Client: My target is an HPr domain-containing protein from Collinsella: MIKFQHLIEAEEGLHARPVADVAYTLNKCSSDVQITFNGKTASGRDLMEMLGLNANKGDLIDVLIVGGNEEETKEALLKVLP
The starting design is this antibody Fv: VH: EVKLEESGGGLVQPGGSMKLSCVASRFPFEYVYMNWVRQSPEKGLEWVAQIGTELDDYATHYAESVKGRFTISRDDSKSSVYLQMNNLRAEDTGIYYCTGFEGLNWGQGTLVTVSA VL: DIVMTQAAPSVPVTPGESVSISCRSSKSLVNSEGKTLLYWFLQRPGQSPQLLIYRASKRVSGVPDRFSGSGSGTAFTLRISRVEAEDVGVYYCMQSLEFPYTFGAGTKLELK

Predicted starting complex, target first:
């Protein structure tokens, strides 16, 4: 499994559009991805859970990638994370 | 902010046709499954149809009561979902809502009245 | 089809009191991922439905914390603590486990 932290840099934060880009990307990947912020955990494929994290610019999110082609998933995810 | 806006409702005779539209703004429309839900005093809230996204090849699903008469479609370039309604019956009368994000967003509704 | 049953068509309440609204499904609403696909909506007079609770217990951002959802499987409860006048309306449960998606008949919350 792969674990890393990501700093939200986008002015809009983890809002509807970036959340949709992430979920769309991860639905094409073989790995399961969990994102945790402020005690809440979301599946990266689940738009509603991702929106519920309420993460904004300057917030640090925790990313967990499990199974499948984990490195390929990480590369794809880093291209769309805000 | 996020806005869904339905249009195209009105009065129609039984057996007639009508096309409803719903336009989304500030909404990642191409990634969101879209639904039509209708409301009447007799039946309450009733799910009518869903259209998916590119991920499921735009799969469509219909309530049995409308299957074969209604067609849901979408145009992602216009952020719009449509409901073509043919062979309308009195029991199709109601307020029609478009909704997305598992019911997080609803339009204000458009009234369809099917009456002789 | 999954039948959603809200046994109480209306519930009278005094402002400041707490109330619970029940919903039962004819089948478990837990999907293969372990998520419970049960939703609670409020429809205030003259308005569109508003989502309050998704996945049985998760509150939508901006919904007051006096609203809480609980239950799993086939029996669900929406609890409203310290009811306010703005909470008046019809509360619906809905399932999205299987097509057709189905709603309960609604429970009207009325001030007495």
């Amino acid at each position: 499994m792969i674990k890393f932290q990501h700093l939200i840099e986008a002015e809009e934060g983890l809002h509807a559009r970036p959340v949709a880009d992430v979920a769309y990307t991860l639905n094409k990947c073989s790995s399961d991805v969990q994102i945790t912020f402020n005690g809440k955990t979301a599946s990266g494929r689940d738009l509603m859970e991702m929106l519920g994290l309420n993460a904004n610019k300057g917030d640090l999110i925790d990313v967990l990638i499990v199974g499948g082609n984990e490195e390929e998933t990480k590369e794809a995810l880093l291209k769309v994370l805000p | 902010e996020v806005k869904l806006e339905e249009s195209g409702g009105g009065l129609v005779q039984p057996g007639g046709s009508m096309k409803l539209s719903c336009v989304a703004s500030r909404f990642p429309f191409e990634y969101v499954y879209m639904n039509w839900v209708r409301q009447s005093p007799e039946k309450g809230l009733e799910w009518v149809a869903q259209i998916g996204t590119e991920l499921d090849d735009y799969a469509t699903h219909y309530a049995e009561s409308v299957k074969g008469r209604f067609t849901i479609s979408r145009d992602d370039s216009k952020s719009s979902v449509y409901l073509q309604m043919n062979n309308l019956r009195a029991e199709d009368t109601g307020i029609y809502y478009c909704t997305g994000f598992e019911g997080l967003n609803w339009g204000q509704g458009t009234l369809v009245t099917v009456s002789a | 089809d999954i039948v959603m049953t809200q046994a109480a068509p209306s519930v009278p309440v005094t402002p400041g009191e707490s109330v619970s609204i029940s919903c039962r499904s004819s089948k478990s609403l837990v999907n293969s991922e372990g998520k419970t696909l049960l939703y609670w909506f409020l429809q205030r007079p003259g308005q569109s439905p508003q989502l309050l609770i998704y996945r049985a217990s998760k509150r939508v951002s901006g919904v007051p914390d006096r609203f809480s959802g609980s239950g799993s499987g086939t029996a669900f409860t929406l609890r409203i603590s310290r009811v306010e006048a703005e909470d008046v309306g019809v509360y619906y449960c809905m399932q999205s486990l299987e097509f057709p998606y189905t709603f309960g008949a609604g429970t009207k919350l009325e001030l007495k």
How does it sit?

Consultant: Every structure and outcome here is a computed prediction, untested by experiment. Numbering runs sequentially along each chain.

The heavy-chain CDR-H1 and CDR-H2 loops lie along the target helix bearing Ala16, Arg17, Ala20, Asp21, Tyr24 and Asn27. CDR-H3 covers a second, hydrophobic patch made of the target's Leu47, Met48 and Leu51. Beside it, light-chain Lys35, Arg55 and Lys58 form salt bridges with an acidic pair on the target, Asp46 and Glu49.

Client: What does heavy-chain L104I do?

Consultant: It is predicted to bind worse. Leu104 in CDR-H3 rests against the target's Met48, whereas isoleucine makes no lasting contact. It is just as hydrophobic, but branching nearer the backbone probably spoils the fit.

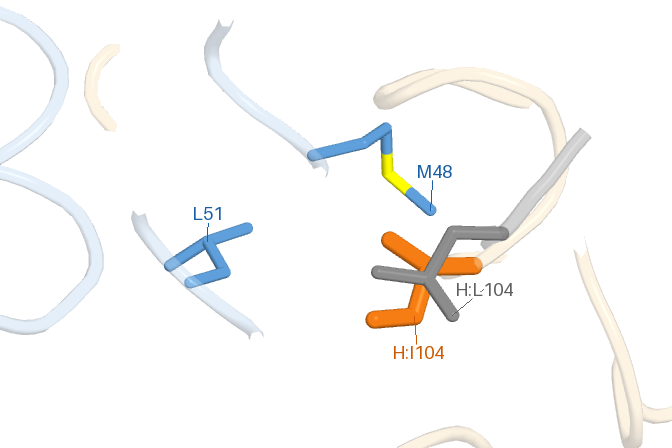
Heavy-chain L104I near the target's Met48 and Leu51, with the old side chain gray, the new one orange and target residues blue. The close-ups each come from a single predicted structure, whose polar contacts are dashed; only those that persist from model to model count as bonds in the text.

Client: And light-chain R55K?

Consultant: Computed binding goes down. Arg55 in CDR-L2 bridges the target's Asp46 and Glu49, and with lysine the complex has no reliable pose. The charge is retained, so arginine's reach and broad guanidinium group may matter.

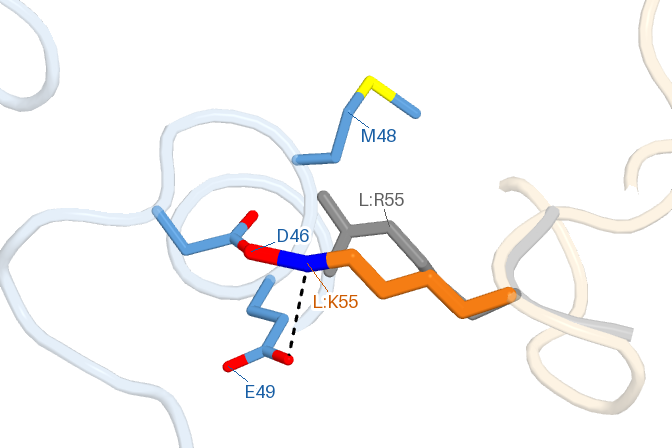
Light-chain R55K with the target's Asp46, Met48 and Glu49.

Client: What about heavy-chain E54N + light-chain Y54E?

Consultant: The design ranks far worse, and its placement becomes uncertain. Heavy-chain Glu54 originally hydrogen-bonds to the target's Tyr24, while light-chain Tyr54, a framework residue, lies against the target's Met48. Putting glutamate near the target's Glu49 could cause repulsion, but either edit may be responsible.

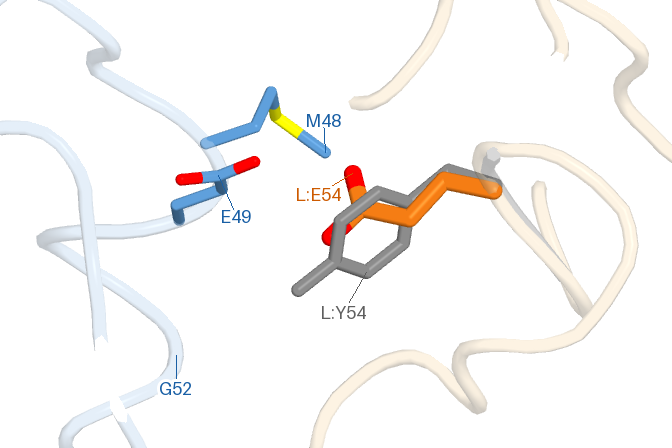
Light-chain Y54E laid onto the earlier design's pose, with the target's Met48, Glu49 and Gly52.

Client: How does heavy-chain L104F fare?

Consultant: It is predicted to be strongly deleterious, leaving no dependable pose. The ring may be too bulky for the space leucine fills beside the target's Met48. Together with isoleucine, this suggests the site is particular about shape.

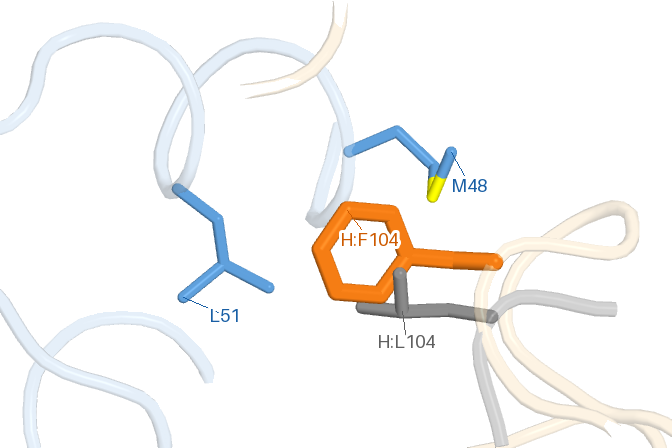
Heavy-chain L104F beside the target's Met48 and Leu51.

Client: What happens with light-chain K35E?

Consultant: Computed binding falls steeply, and no convincing pose remains. Lys35 in CDR-L1 pairs with the target's Asp46 and Glu49, so reversing its charge presumably turns attraction into repulsion.

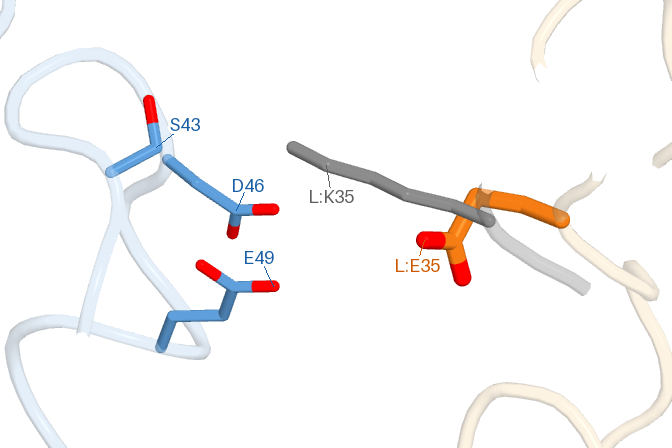
Light-chain K35E with the target's Ser43, Asp46 and Glu49.

Client: And heavy-chain Y31L?

Consultant: The predicted effect is positive, making this the best design so far. Tyr31 in CDR-H1 touches the target's Ala20, Asp21 and Tyr24, with a hydrogen bond to Asp21. Leucine keeps only Ala20 and Tyr24, while heavy-chain Phe101 gains contact with the target's Ala16. An aliphatic side chain may settle against this helix more easily than the ring.

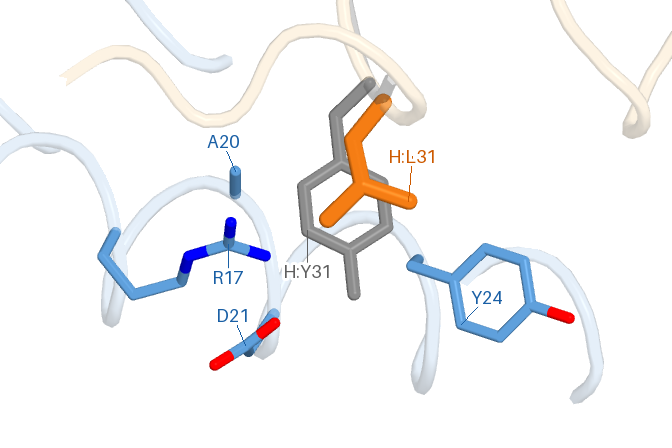
Heavy-chain Y31L with the target's Arg17, Ala20, Asp21 and Tyr24.

Client: What if heavy-chain F27I is added?

Consultant: That is predicted to be neutral, so Phe27 stays. This CDR-H1 residue only grazes the target's Arg17, and isoleucine has no persistent contact. Light-chain Arg55 also loses its bridge to the target's Glu49, at no evident cost.

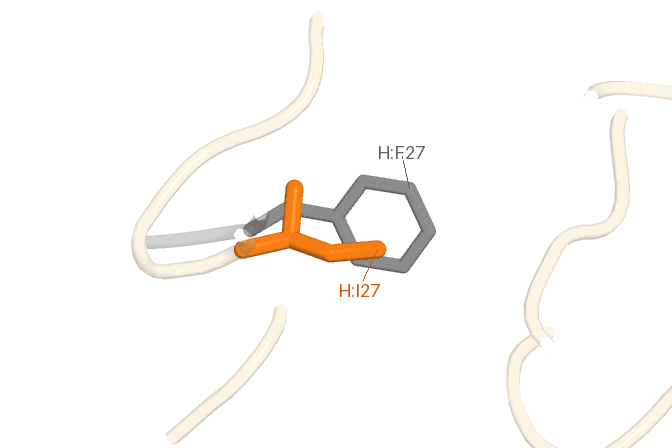
Heavy-chain F27I, with no target residue close enough to be drawn.

Client: What about heavy-chain L31R?

Consultant: It ranks better and becomes the best design so far. Arginine preserves leucine's packing on the target's Ala20 and Tyr24 and adds a salt bridge to Asp21. That pairing plausibly outweighs the drawbacks: Arg31 is near the target's positive Arg17, heavy-chain Glu30 comes close to the negative Asp21, and heavy-chain Phe101 leaves the target's Leu51.

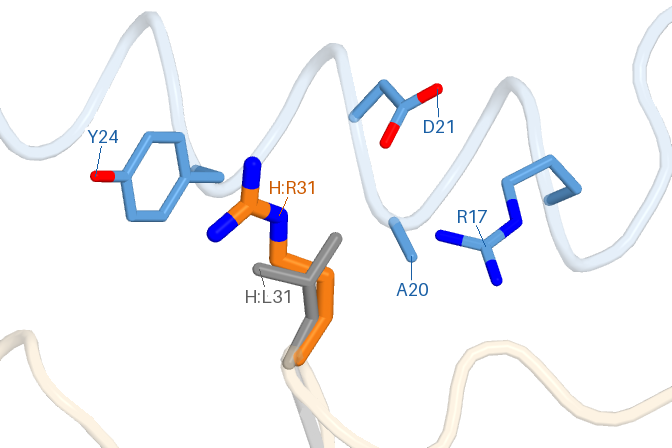
Heavy-chain L31R with the target's Arg17, Ala20, Asp21 and Tyr24.

Client: How does heavy-chain E54I do on that background?

Consultant: The predicted effect is negative. In the best design so far, Glu54 in CDR-H2 packs against and hydrogen-bonds to the target's Tyr24, and forms a salt bridge with Lys28. Isoleucine can make neither polar interaction and merely brushes Tyr24, which likely explains the drop.

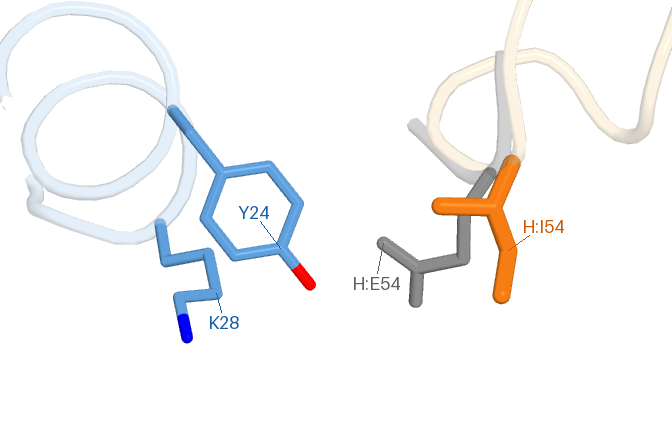
Heavy-chain E54I beside the target's Tyr24 and Lys28.

Client: And light-chain K35P?

Consultant: It is predicted to bind much worse, with no trustworthy pose. Proline cannot form lysine's bridges to the target's Asp46 and Glu49, and it may distort the loop too. Both replacements here point to a need for the positive charge.

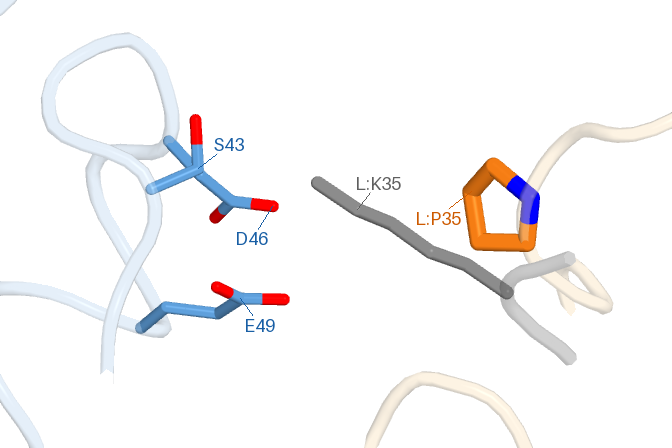
Light-chain K35P with the target's Ser43, Asp46 and Glu49.

Client: What does light-chain R55A do?

Consultant: Computed binding goes down. Alanine gives up arginine's bridges to the target's Asp46 and Glu49 and makes no stable contact of its own. Light-chain Lys35 also loses Glu49, so these basic residues may work as a network.

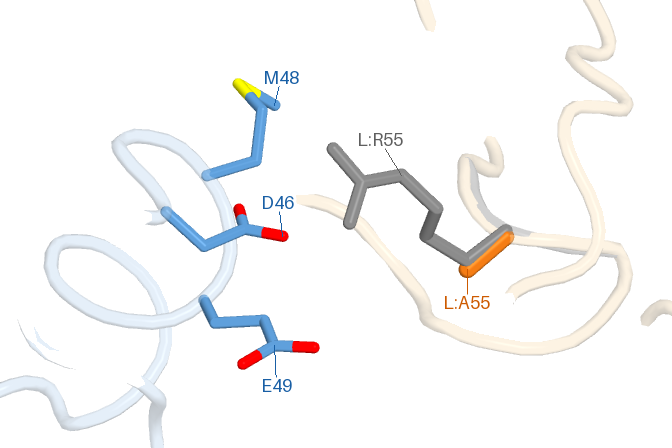
Light-chain R55A with the target's Asp46, Met48 and Glu49.

Client: What about heavy-chain F101E?

Consultant: It is predicted to be deleterious. Phe101 in CDR-H3 sits against the target's Ala16, Leu47 and Met48, and glutamate holds none of them, probably because a carboxylate suits that nonpolar surface poorly. Light-chain Lys58 also loses its bridge to the target's Glu49.

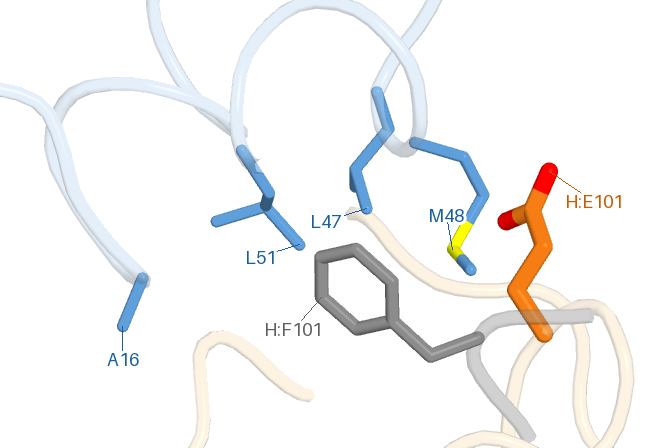
Heavy-chain F101E with the target's Ala16, Leu47, Met48 and Leu51.

Client: How about heavy-chain R31M + light-chain Y54F?

Consultant: The pair ranks worse. Heavy-chain Met31 packs along the target's Ala20, Asp21 and Tyr24 but lacks arginine's salt bridge. Light-chain Phe54 still touches the target's Met48 but lacks the hydroxyl with which tyrosine hydrogen-bonds to its backbone. Each edit removes a polar interaction, and their effects cannot be separated.

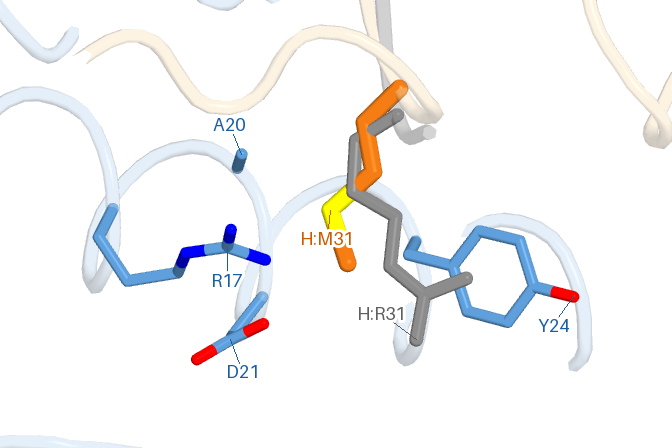
Heavy-chain R31M with the target's Arg17, Ala20, Asp21 and Tyr24.

Client: And heavy-chain P28S + F101Y?

Consultant: The predicted effect is strongly negative, and the pose is no longer clear. Pro28 in CDR-H1 nestles against the target's Ala16, Arg17 and Ala20, and serine may loosen that loop. Tyrosine at 101 would bring a hydroxyl toward the nonpolar patch around the target's Leu47. Either could account for the loss.

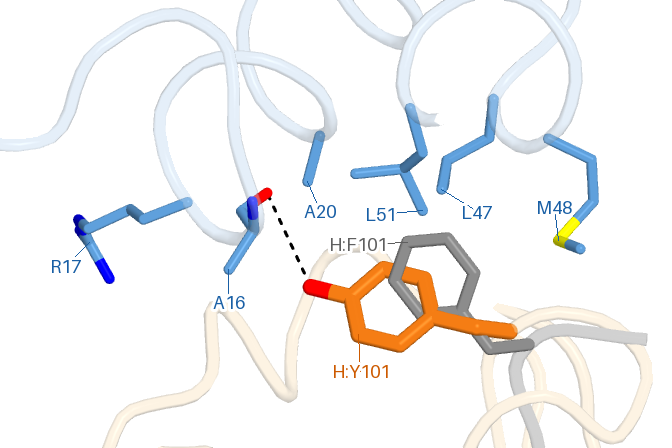
Heavy-chain F101Y with the target's Ala16, Leu47, Met48 and Leu51.

Client: What happens with heavy-chain L55R?

Consultant: It is predicted to bind worse. Leu55 in CDR-H2 lies against the target's Tyr24, Asn27 and Lys28. Arginine keeps only Asn27, adding a hydrogen bond to it, and light-chain Ser61 gains one to the target's Asn54. Losing Tyr24 and placing a positive charge near Lys28 may cost more than those bonds return.

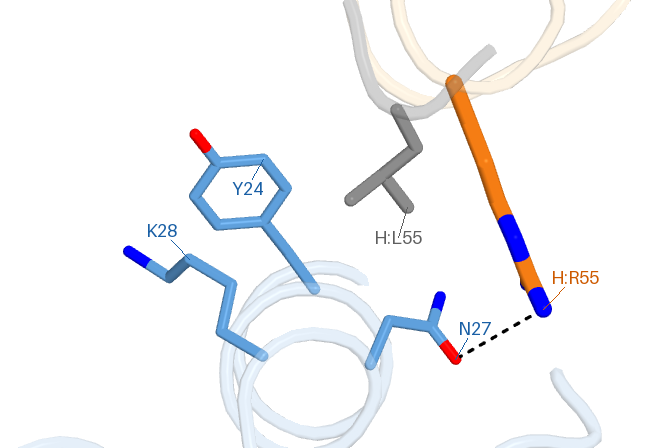
Heavy-chain L55R with the target's Tyr24, Asn27 and Lys28.

Client: What about heavy-chain E54K + light-chain Y54K?

Consultant: Computed binding drops sharply, with no settled pose. On the heavy-chain side, lysine replaces the acid paired with the target's Lys28 and could repel it. On the light-chain side, it removes the ring and hydroxyl that engage the target's Met48. Neither edit can be singled out.

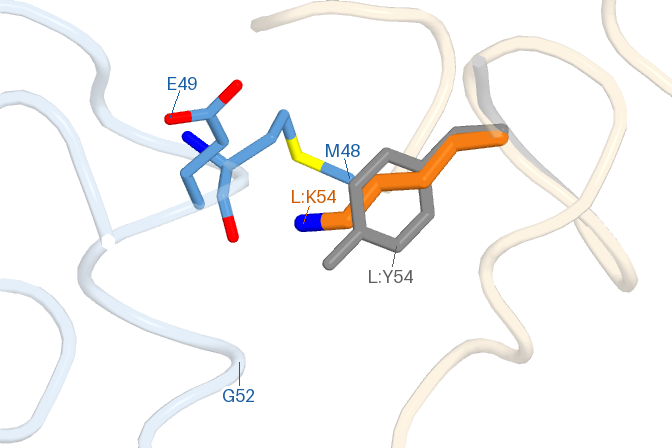
Light-chain Y54K laid onto the earlier design's pose, with the target's Met48, Glu49 and Gly52.

Client: And heavy-chain L55Q + F101M?

Consultant: The pair is predicted to be beneficial and becomes the best design so far. Gln55 retains leucine's packing on the target's Tyr24 and adds hydrogen bonds to the Tyr24 backbone and to Asn27, though it leaves Lys28. Met101 touches only the target's Leu47, where phenylalanine also reached Ala16 and Met48.

Elsewhere, light-chain Ser61 gains a hydrogen bond to the target's Asn54. Heavy-chain Glu54 loses its bond to the target's Tyr24, and heavy-chain Glu30 no longer crowds the target's Asp21. A neutral amide plausibly suits position 55, and methionine keeps 101 nonpolar, but neither edit can take the credit alone.

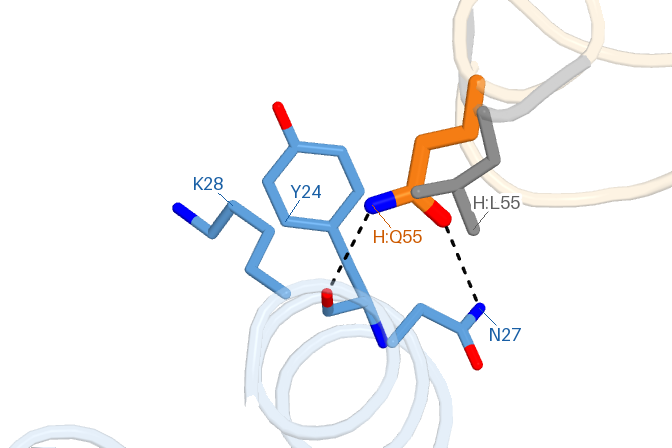
Heavy-chain L55Q with the target's Tyr24, Asn27 and Lys28.

Client: Which design is best overall?

Consultant: That one, which carries heavy-chain Y31R + L55Q + F101M. It ranks far better than the start, and its predicted interface is confident.

Its sequence is: VH: EVKLEESGGGLVQPGGSMKLSCVASRFPFERVYMNWVRQSPEKGLEWVAQIGTEQDDYATHYAESVKGRFTISRDDSKSSVYLQMNNLRAEDTGIYYCTGMEGLNWGQGTLVTVSA VL: DIVMTQAAPSVPVTPGESVSISCRSSKSLVNSEGKTLLYWFLQRPGQSPQLLIYRASKRVSGVPDRFSGSGSGTAFTLRISRVEAEDVGVYYCMQSLEFPYTFGAGTKLELK

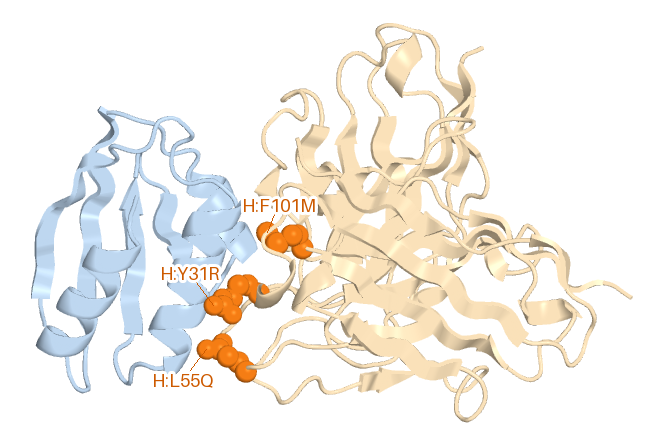
The whole final complex, with the target pale blue, the binder pale orange and side chains that differ from the start as orange spheres.

Client: So what does this target want from a binder?

Consultant: At the target's Asp46 and Glu49, the predictions favor a positive light-chain cluster of Lys35, Arg55 and Lys58. Avoid an acid or proline at 35, and even lysine falls short at 55.

Around the target's Leu47 and Met48, they favor well-fitted hydrophobic side chains: leucine at heavy-chain 104, methionine or phenylalanine at heavy-chain 101, and tyrosine at light-chain 54, although that tyrosine is only ever changed in paired edits. Avoid isoleucine or phenylalanine at 104 and glutamate at 101.

Along the target helix from Ala16 to Lys28, they favor packing combined with polar groups. Heavy-chain Pro28 lies against the helix, and heavy-chain Glu30 pairs with the target's Arg17. Arginine is preferred at heavy-chain 31, where it packs on the target's Ala20 and Tyr24, though its bridge to Asp21 is not evident in the final complex. Near the target's Tyr24 and Asn27, the predictions favor glutamate over isoleucine at heavy-chain 54, and glutamine at heavy-chain 55, at least alongside Met101. Positive charge is best kept away from that end of the helix.